The target was the anaerobic ribonucleoside-triphosphate reductase-activating protein from unclassified Candidatus Dependentiae.

Target sequence: MHGYIARICTSFIDYPDHTSIAIYLSGCSLRCPHCQNKELWEKENGTLMSLDQVLQKVKEHPLADSVVFLGGEPTDQMDFLIALCKEITAKTDKTIVLYTGREYEVLPHDLLKSLSLIVCGPYRQELHVDAWPASTNQRVFKKEAGQWKS

Starting minibinder sequence: NEKQREYQEEFEELLDQLYELLDILIEKGPSSSFVKSFKRGIKRLEKRIKKTKDNPVYVDAFLDDLEDMIEEQFYRLAAWFR

Predicted structure:
Amino acid sequence: MHGYIARICTSFIDYPDHTSIAIYLSGCSLRCPHCQNKELWEKENGTLMSLDQVLQKVKEHPLADSVVFLGGEPTDQMDFLIALCKEITAKTDKTIVLYTGREYEVLPHDLLKSLSLIVCGPYRQELHVDAWPASTNQRVFKKEAGQWKS
Amino acid sequence: NEKQREYQEEFEELLDQLYELLDILIEKGPSSSFVKSFKRGIKRLEKRIKKTKDNPVYVDAFLDDLEDMIEEQFYRLAAWFR
Repeated sequence: MHGYIARICTSFIDYPDHTSIAIYLSGCSLRCPHCQNKELWEKENGTLMSLDQVLQKVKEHPLADSVVFLGGEPTDQMDFLIALCKEITAKTDKTIVLYTGREYEVLPHDLLKSLSLIVCGPYRQELHVDAWPASTNQRVFKKEAGQWKS
Repeated sequence: NEKQREYQEEFEELLDQLYELLDILIEKGPSSSFVKSFKRGIKRLEKRIKKTKDNPVYVDAFLDDLEDMIEEQFYRLAAWFR
């Protein structure tokens, strides 16, 4: 199974108080008006990578405590995203964070099972704040003791 | 033992480079939320290294990862200030 990946890099800012591997998936059907990652709207601006290739990159960062999925819209590659989350959970001790422009209520159960934190909702420049998340319309869901809390 | 002490010194030298990068970020003025997140990331790395310092099987992999993280942050800083 393969997916389109634009960038893999370490991050101290995408998951506050954590050191993360940020994985940017290319491809986005949402096309938000003030998107800061317009270069990621087309899948072809990324590289086709297998599950094993991405998992190897994740394992190269033992000091990172988490993986953060970003980019265009990660859920536009849903089957790859779910499969990759399962591999990371099975083969590492890293927690998984997802940024998505979609609403929490439409996310499939198999995806939610692997996630520890989700930032839902598109970035909206008119609602921007100097905080995390970066716009006030975005909702944060965190899994505590097996229960999602907002 | 002497081998654990040598590894600890290498970790401290590399962490000092991250604190130097943090000082540059504070002085050169990206947003305060960016600086705060970066500082907290360094603090968590210190805790993770402290937890694993007595497990020498993984020390070389941890040193390699810390070096890669430092290079990535300096590269991003250089691109940011260009």

All structures and binding effects described here were predicted by computation, and none was measured.

## Mutant 1: positions 65 and 76

The binder's third helix received D to W at position 65 and R to I at position 76. D65 had nestled against target H61, P62 and L63, hydrogen bonding to H61 and the L63 backbone, while binder R76 had bonded to the backbone of target T10.

The predicted affinity trailed that of the starting design, which remained the baseline. The mutant could not be placed reliably on the target, so contacts could not explain the loss.

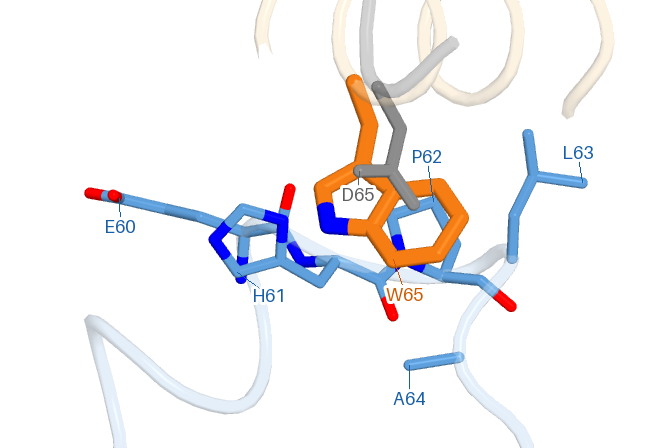
D to W at position 65, overlaid on the earlier design's pose near target H61, P62 and L63, with the old side chain gray, the new one orange and target residues blue. Dashes in these pictures mark polar contacts in a single prediction; the text goes by what most predictions agree on, which may be fewer bonds.

## Mutant 2: position 65

D to E at position 65 lengthened the acidic side chain that had bonded to target H61 and L63.

Modelled engagement of the target waned, and the baseline stood. No dependable binding arrangement emerged. Since glutamate kept the charge, aspartate's shorter reach probably mattered.

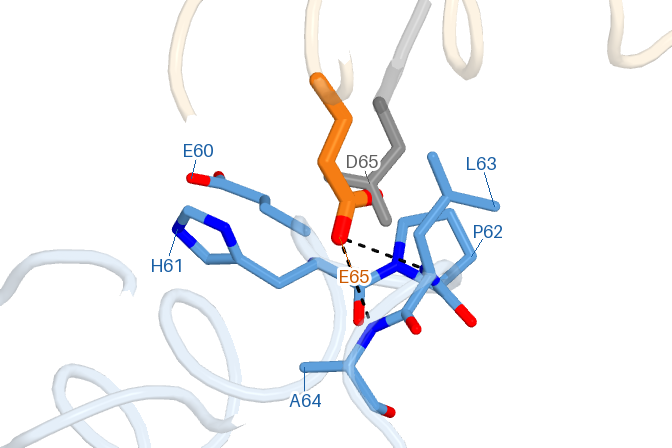
D to E at position 65, beside target residues E60 to A64.

## Mutant 3: position 33

S to Y at position 33, in the second helix, replaced a serine that had only grazed target D130.

The mutant won on predicted affinity and became the baseline. Y33 lay against target D130, A131 and W132 and hydrogen bonded to the backbone of target I13. Its own backbone bonded to D130, as did binder S32. The large ring probably covered a surface that serine could not reach.

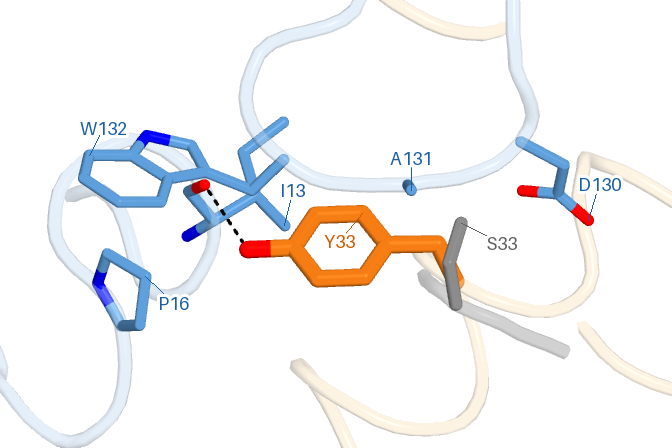
S to Y at position 33, with target I13, P16, D130, A131 and W132.

## Mutant 4: positions 14 and 33

L to K at position 14 accompanied Y to R at position 33. L14, in the first helix, had made no lasting target contact, whereas Y33 had spanned target I13 and D130 to W132.

The pair was computed to reduce affinity and was dropped. K14 made no lasting contact either, R33 touched only target A131, and binder S32 lost its bonds to target D130. Removing the ring was the likelier cause, though lysine might also have unsettled the binder's fold.

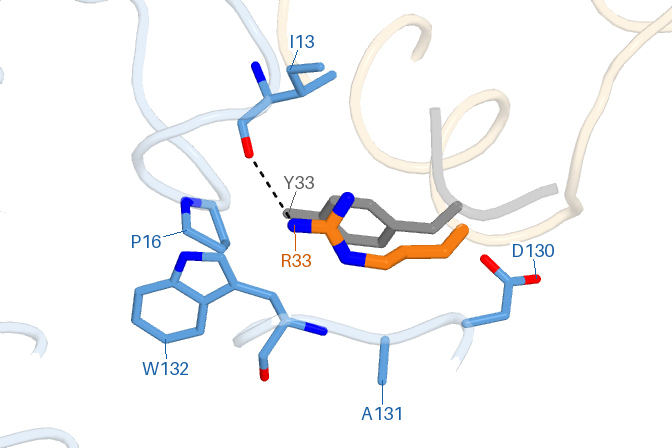
Y to R at position 33, with target I13, P16 and D130 to W132.

## Mutant 5: position 34

F to M at position 34 exchanged a second-helix ring that had rested on target I13 for a flexible, nonpolar chain.

The mutant showed better predicted binding and became the baseline. M34 still touched I13, binder F38 joined it there, and binder F62 regained contact with target P62. Methionine's flexibility may have let its neighbors settle more closely.

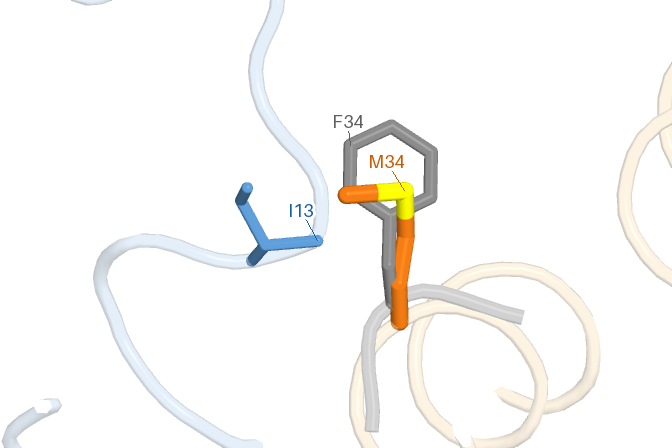
F to M at position 34, beside target I13.

## Mutant 6: position 41

G to R at position 41 put a long, charged side chain in the second helix, where glycine had just brushed target F12.

Binding was expected to fall far below the baseline, which was retained. No reliable complex was found. A plausible inference was that the helix passed too close to the target to leave room for arginine.

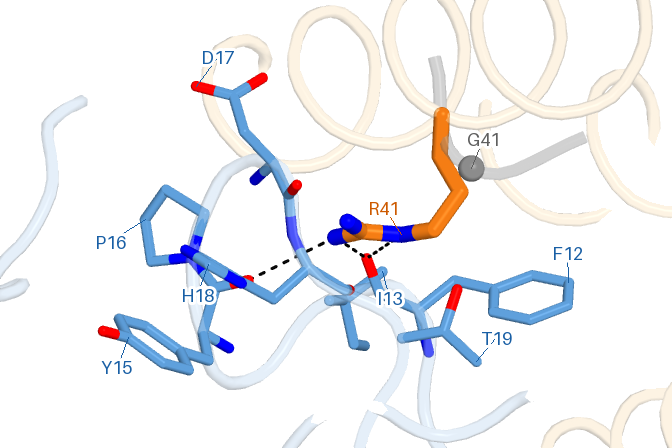
G to R at position 41, with target F12, I13 and Y15 to T19.

## Mutant 7: positions 34 and 37

M to W at position 34 and S to I at position 37 enlarged two second-helix residues that had both touched target I13.

Their predicted affinity fell short of the baseline's, and neither was kept. W34 reached target I13 and W132, and I37 met target P16. However, binder S32 lost its hydrogen bonds to target D130, and binder Y33 its bond to target I13. The added bulk may have displaced the start of the helix.

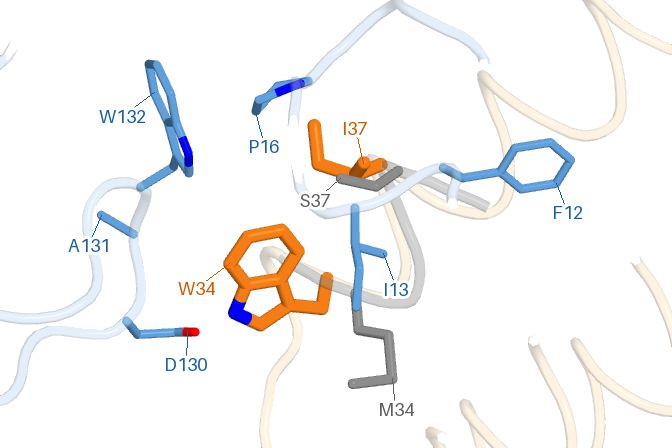
M to W at position 34 and S to I at position 37, with target I13, P16 and W132.

## Mutant 8: positions 33 and 34

Y to F at position 33 came with M to Q at position 34. Both old residues had touched target I13, and Y33 had also bonded to its backbone and covered target D130 to W132.

Predicted engagement weakened, leaving the baseline in place. F33 kept contact with target A131 and W132 but lacked the hydroxyl for the I13 bond. Q34 still touched I13, while binder F38 no longer did. A polar amide probably suited this greasy spot poorly, although the two effects could not be separated.

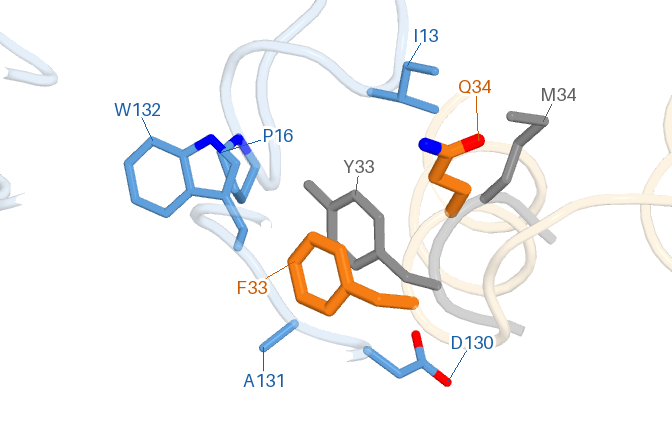
Y to F at position 33 and M to Q at position 34, with target I13, P16 and D130 to W132.

## Mutant 9: position 72

E to D at position 72 shortened a third-helix side chain that had leaned on target C9 and hydrogen bonded to the backbone and side chain of target T10.

The mutant beat the baseline on computed affinity and replaced it. D72 kept all those contacts, while binder D68 now met target H61 and binder Q73 met target F12. Making the same bonds with a shorter chain may have drawn the helix closer or sacrificed less flexibility.

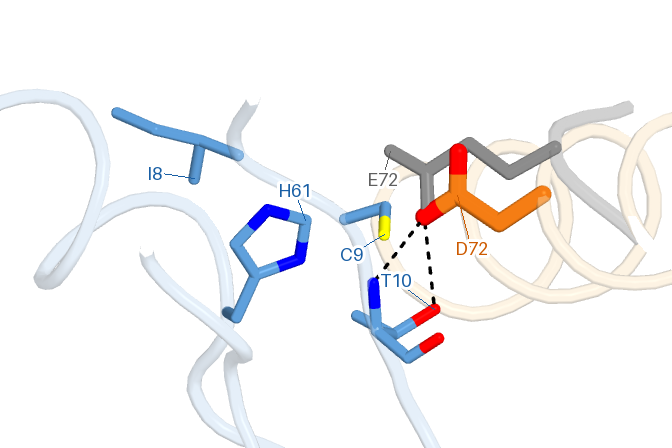
E to D at position 72, with target I8, C9, T10 and H61.

## Mutant 10: positions 48 and 65

R to L at position 48 was paired with D to E at position 65. R48, in the second helix, had bonded to the backbone of target P62 and L63, and D65 to target H61 and L63.

The change was predicted to reduce affinity sharply and was discarded. L48 touched L63 without hydrogen bonding, and E65 kept the L63 bond but lost the one to H61. Glutamate had already fared poorly alone, so it probably contributed here.

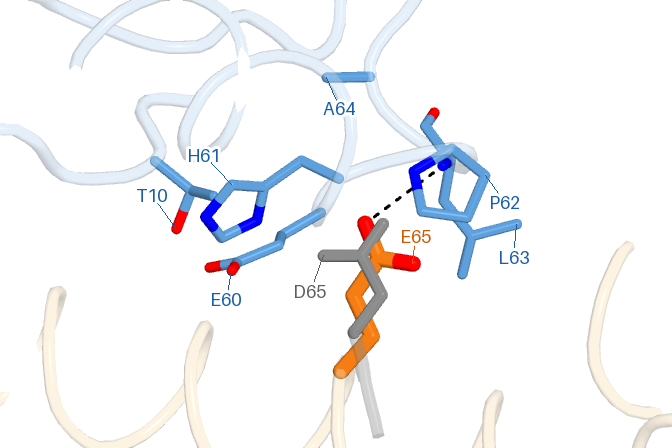
D to E at position 65, with target T10 and E60 to A64.

## Mutant 11: position 65

D to K at position 65 reversed the charge of the residue bonded to target H61 and the L63 backbone.

The mutant showed far poorer predicted binding and was not kept. K65 formed a salt bridge with target E60 and still touched target P62, but both original hydrogen bonds vanished. Lysine could not accept hydrogen bonds as aspartate had, and the new ion pair was apparently a poor replacement.

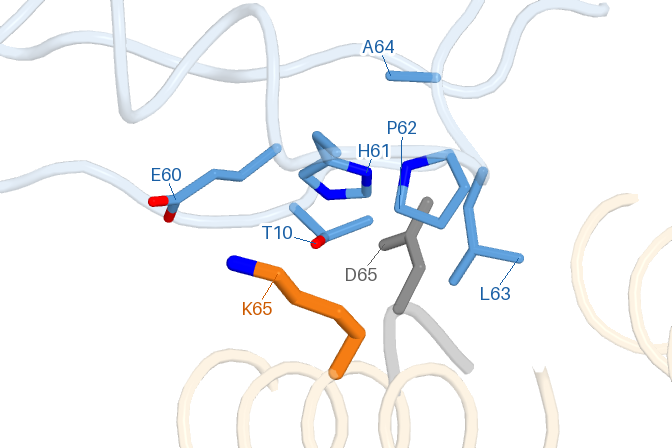
D to K at position 65, with target E60, H61, P62 and L63.

## Mutant 12: positions 45 and 65

L to F at position 45 was combined with D to K at position 65. L45, in the second helix, had bridged target F12 and L63, while D65 had held target H61 to L63.

Binding was expected to decrease greatly, so the baseline stayed. F45 made no persistent target contact, and K65 touched only target E60. Lysine alone had caused a large predicted loss, leaving phenylalanine's share uncertain.

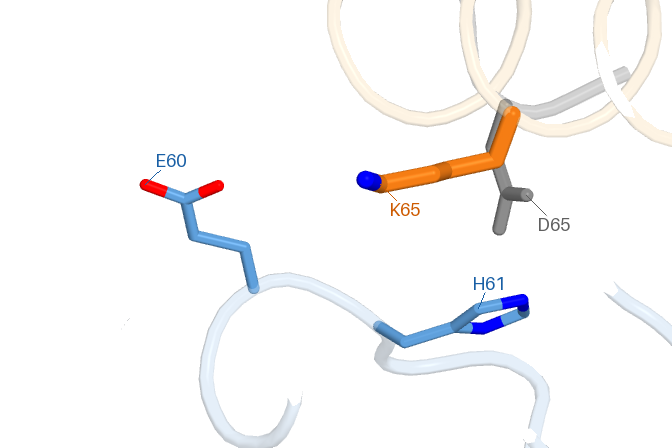
D to K at position 65 near target E60 and H61, with the old binder overlaid on the new pose.

## Mutant 13: positions 45 and 76

L to P at position 45 came with R to H at position 76. L45 had touched target F12 and L63, and R76 had touched target S11 and bonded to the T10 backbone.

The resulting affinity was predicted to trail the baseline's, and the pair was dropped. P45 kept only the L63 contact, and H76 only the T10 bond. Lost packing or proline's tendency to distort helices could have been responsible.

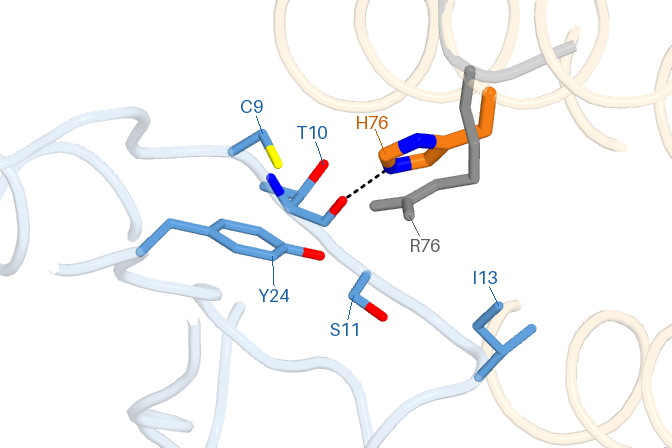
R to H at position 76, with target C9, T10, S11, I13 and Y24.

## Mutant 14: position 48

R to V at position 48 removed the side chain that had lain on target L63 and bonded to the backbone of target P62 and L63.

Modelled engagement persisted about unchanged, and the baseline kept its arginine. V48 scarcely reached L63, suggesting that arginine's bonds had added little, perhaps because water could satisfy the same backbone groups.

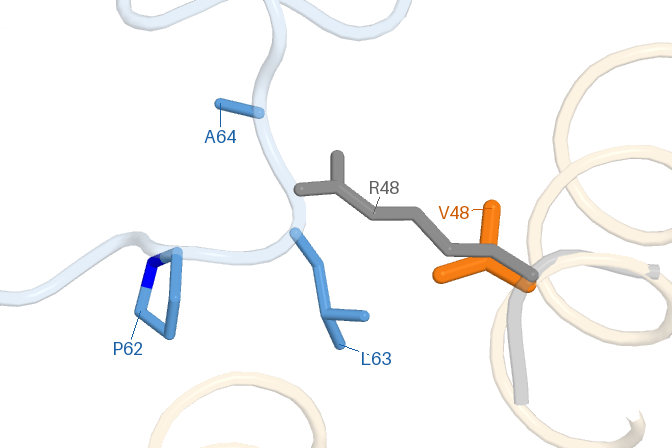
R to V at position 48, with target P62, L63 and A64.

## Mutant 15: position 32

S to A at position 32 removed a hydroxyl at the start of the second helix. The serine had bonded to target D130 through both its side chain and its backbone.

The mutant roughly tied with the baseline on predicted affinity and was not adopted. A32 preserved the backbone bond, so the side-chain bond appeared dispensable.

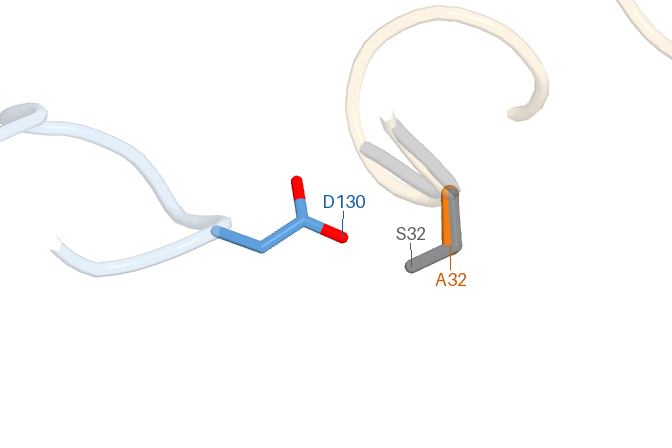
S to A at position 32, beside target D130.

## Mutant 16: positions 37 and 40

S to L at position 37 accompanied R to A at position 40, both in the second helix. S37 had touched target I13, and R40 had formed a salt bridge with target D17.

The pair was computed to be about neutral for affinity, and the baseline stood. L37 covered target I13 and P16, but the salt bridge disappeared and binder Y33 let go of I13. New packing may have offset the losses, or none of these contacts mattered much.

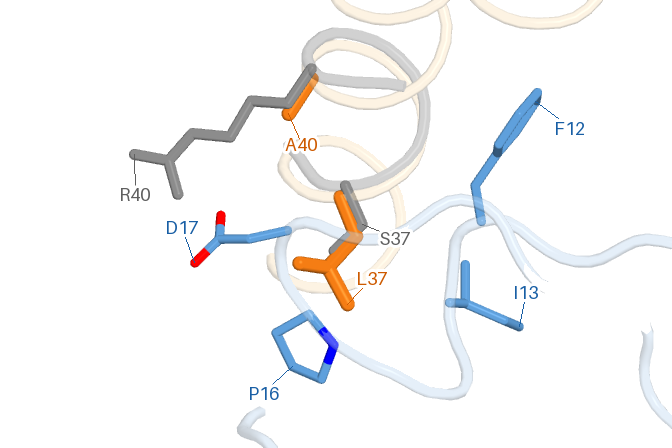
S to L at position 37 and R to A at position 40, with target F12, I13, P16 and D17.

## Mutant 17: positions 69 and 72

The third helix received M to L at position 69 and D to N at position 72. M69 had sat among target T10, T19 and L63, while D72 had touched target C9 and bonded to T10.

The mutant showed much poorer predicted binding and was discarded. L69 kept T10 but traded T19 and L63 for target S11 and F12. Both N72 and binder Q73 lost their bonds to the T10 side chain. Leucine's branched shape, the missing carboxylate, or both may have spoiled the fit.

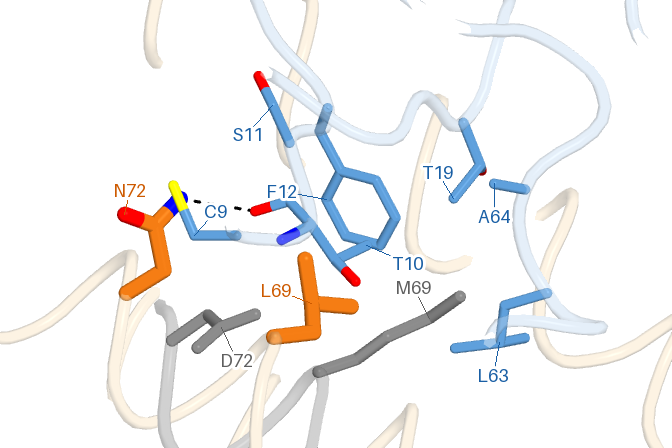
M to L at position 69 and D to N at position 72, with target C9 to F12, T19 and L63.

## Mutant 18: positions 31 and 48

S to P at position 31 was paired with R to E at position 48. S31, in the loop before the second helix, had hydrogen bonded to target D130, and R48 to the backbone of target P62 and L63.

Binding was expected to increase, and the mutant became the baseline. P31 rested on D130 and E48 on L63. Binder Y33 reached target P16, and binder S37 bonded to the backbone of target F12 and D17, although binder S32 lost its bonds to D130 and Y33 its bond to target I13. Proline may have stiffened the loop and reseated the helix, but neither substitution was tested alone.

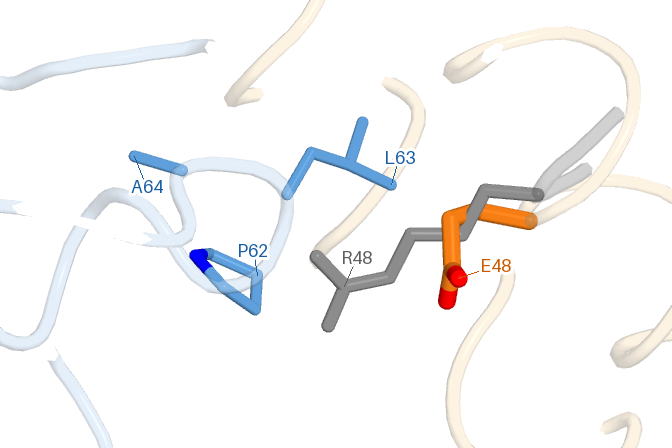
R to E at position 48, with target P62, L63 and A64.

## What the predictions favored

Mutant 18 was the best design overall, with a confidently modelled interface and far better predicted binding than the start. It carried S to P at position 31, S to Y at position 33, F to M at position 34, R to E at position 48 and E to D at position 72.

Final sequence: NEKQREYQEEFEELLDQLYELLDILIEKGPPSYMVKSFKRGIKRLEKEIKKTKDNPVYVDAFLDDLEDMIEDQFYRLAAWFR

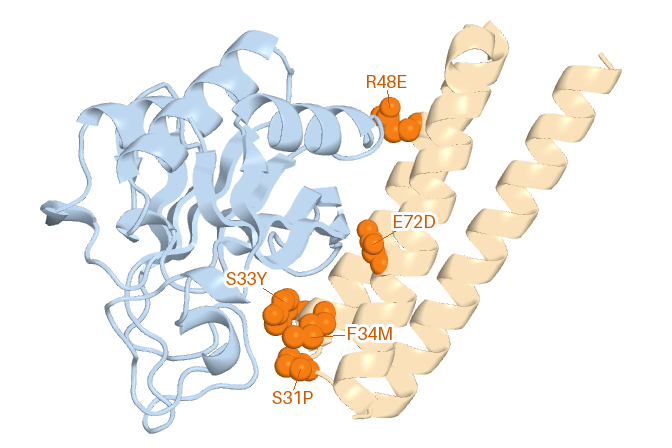
The whole final complex, with the target pale blue, the binder pale orange and the side chains that differ from the start as orange spheres.

On the binder's third helix, the predictions favored short acidic side chains: D65 against the target's H61 to L63 loop, and D72 against the strand at target C9 and T10. Between those sites, nonpolar binder L45 and M69 covered target F12, T19 and L63, though neither was varied alone. On the second helix, the predictions favored tyrosine at position 33 over target P16, A131 and W132, and methionine at position 34 against target I13. Binder P31 and E48 were supported only as a pair.

The predictions argued against lengthening the side chain at binder position 65 or reversing its charge, and against arginine in place of G41. Paired substitutions also cast doubt on arginine at 33, bulky or polar residues at 34, and proline at 45. The hydrogen-bonding side chains at positions 32 and 48 could be given up at little predicted cost.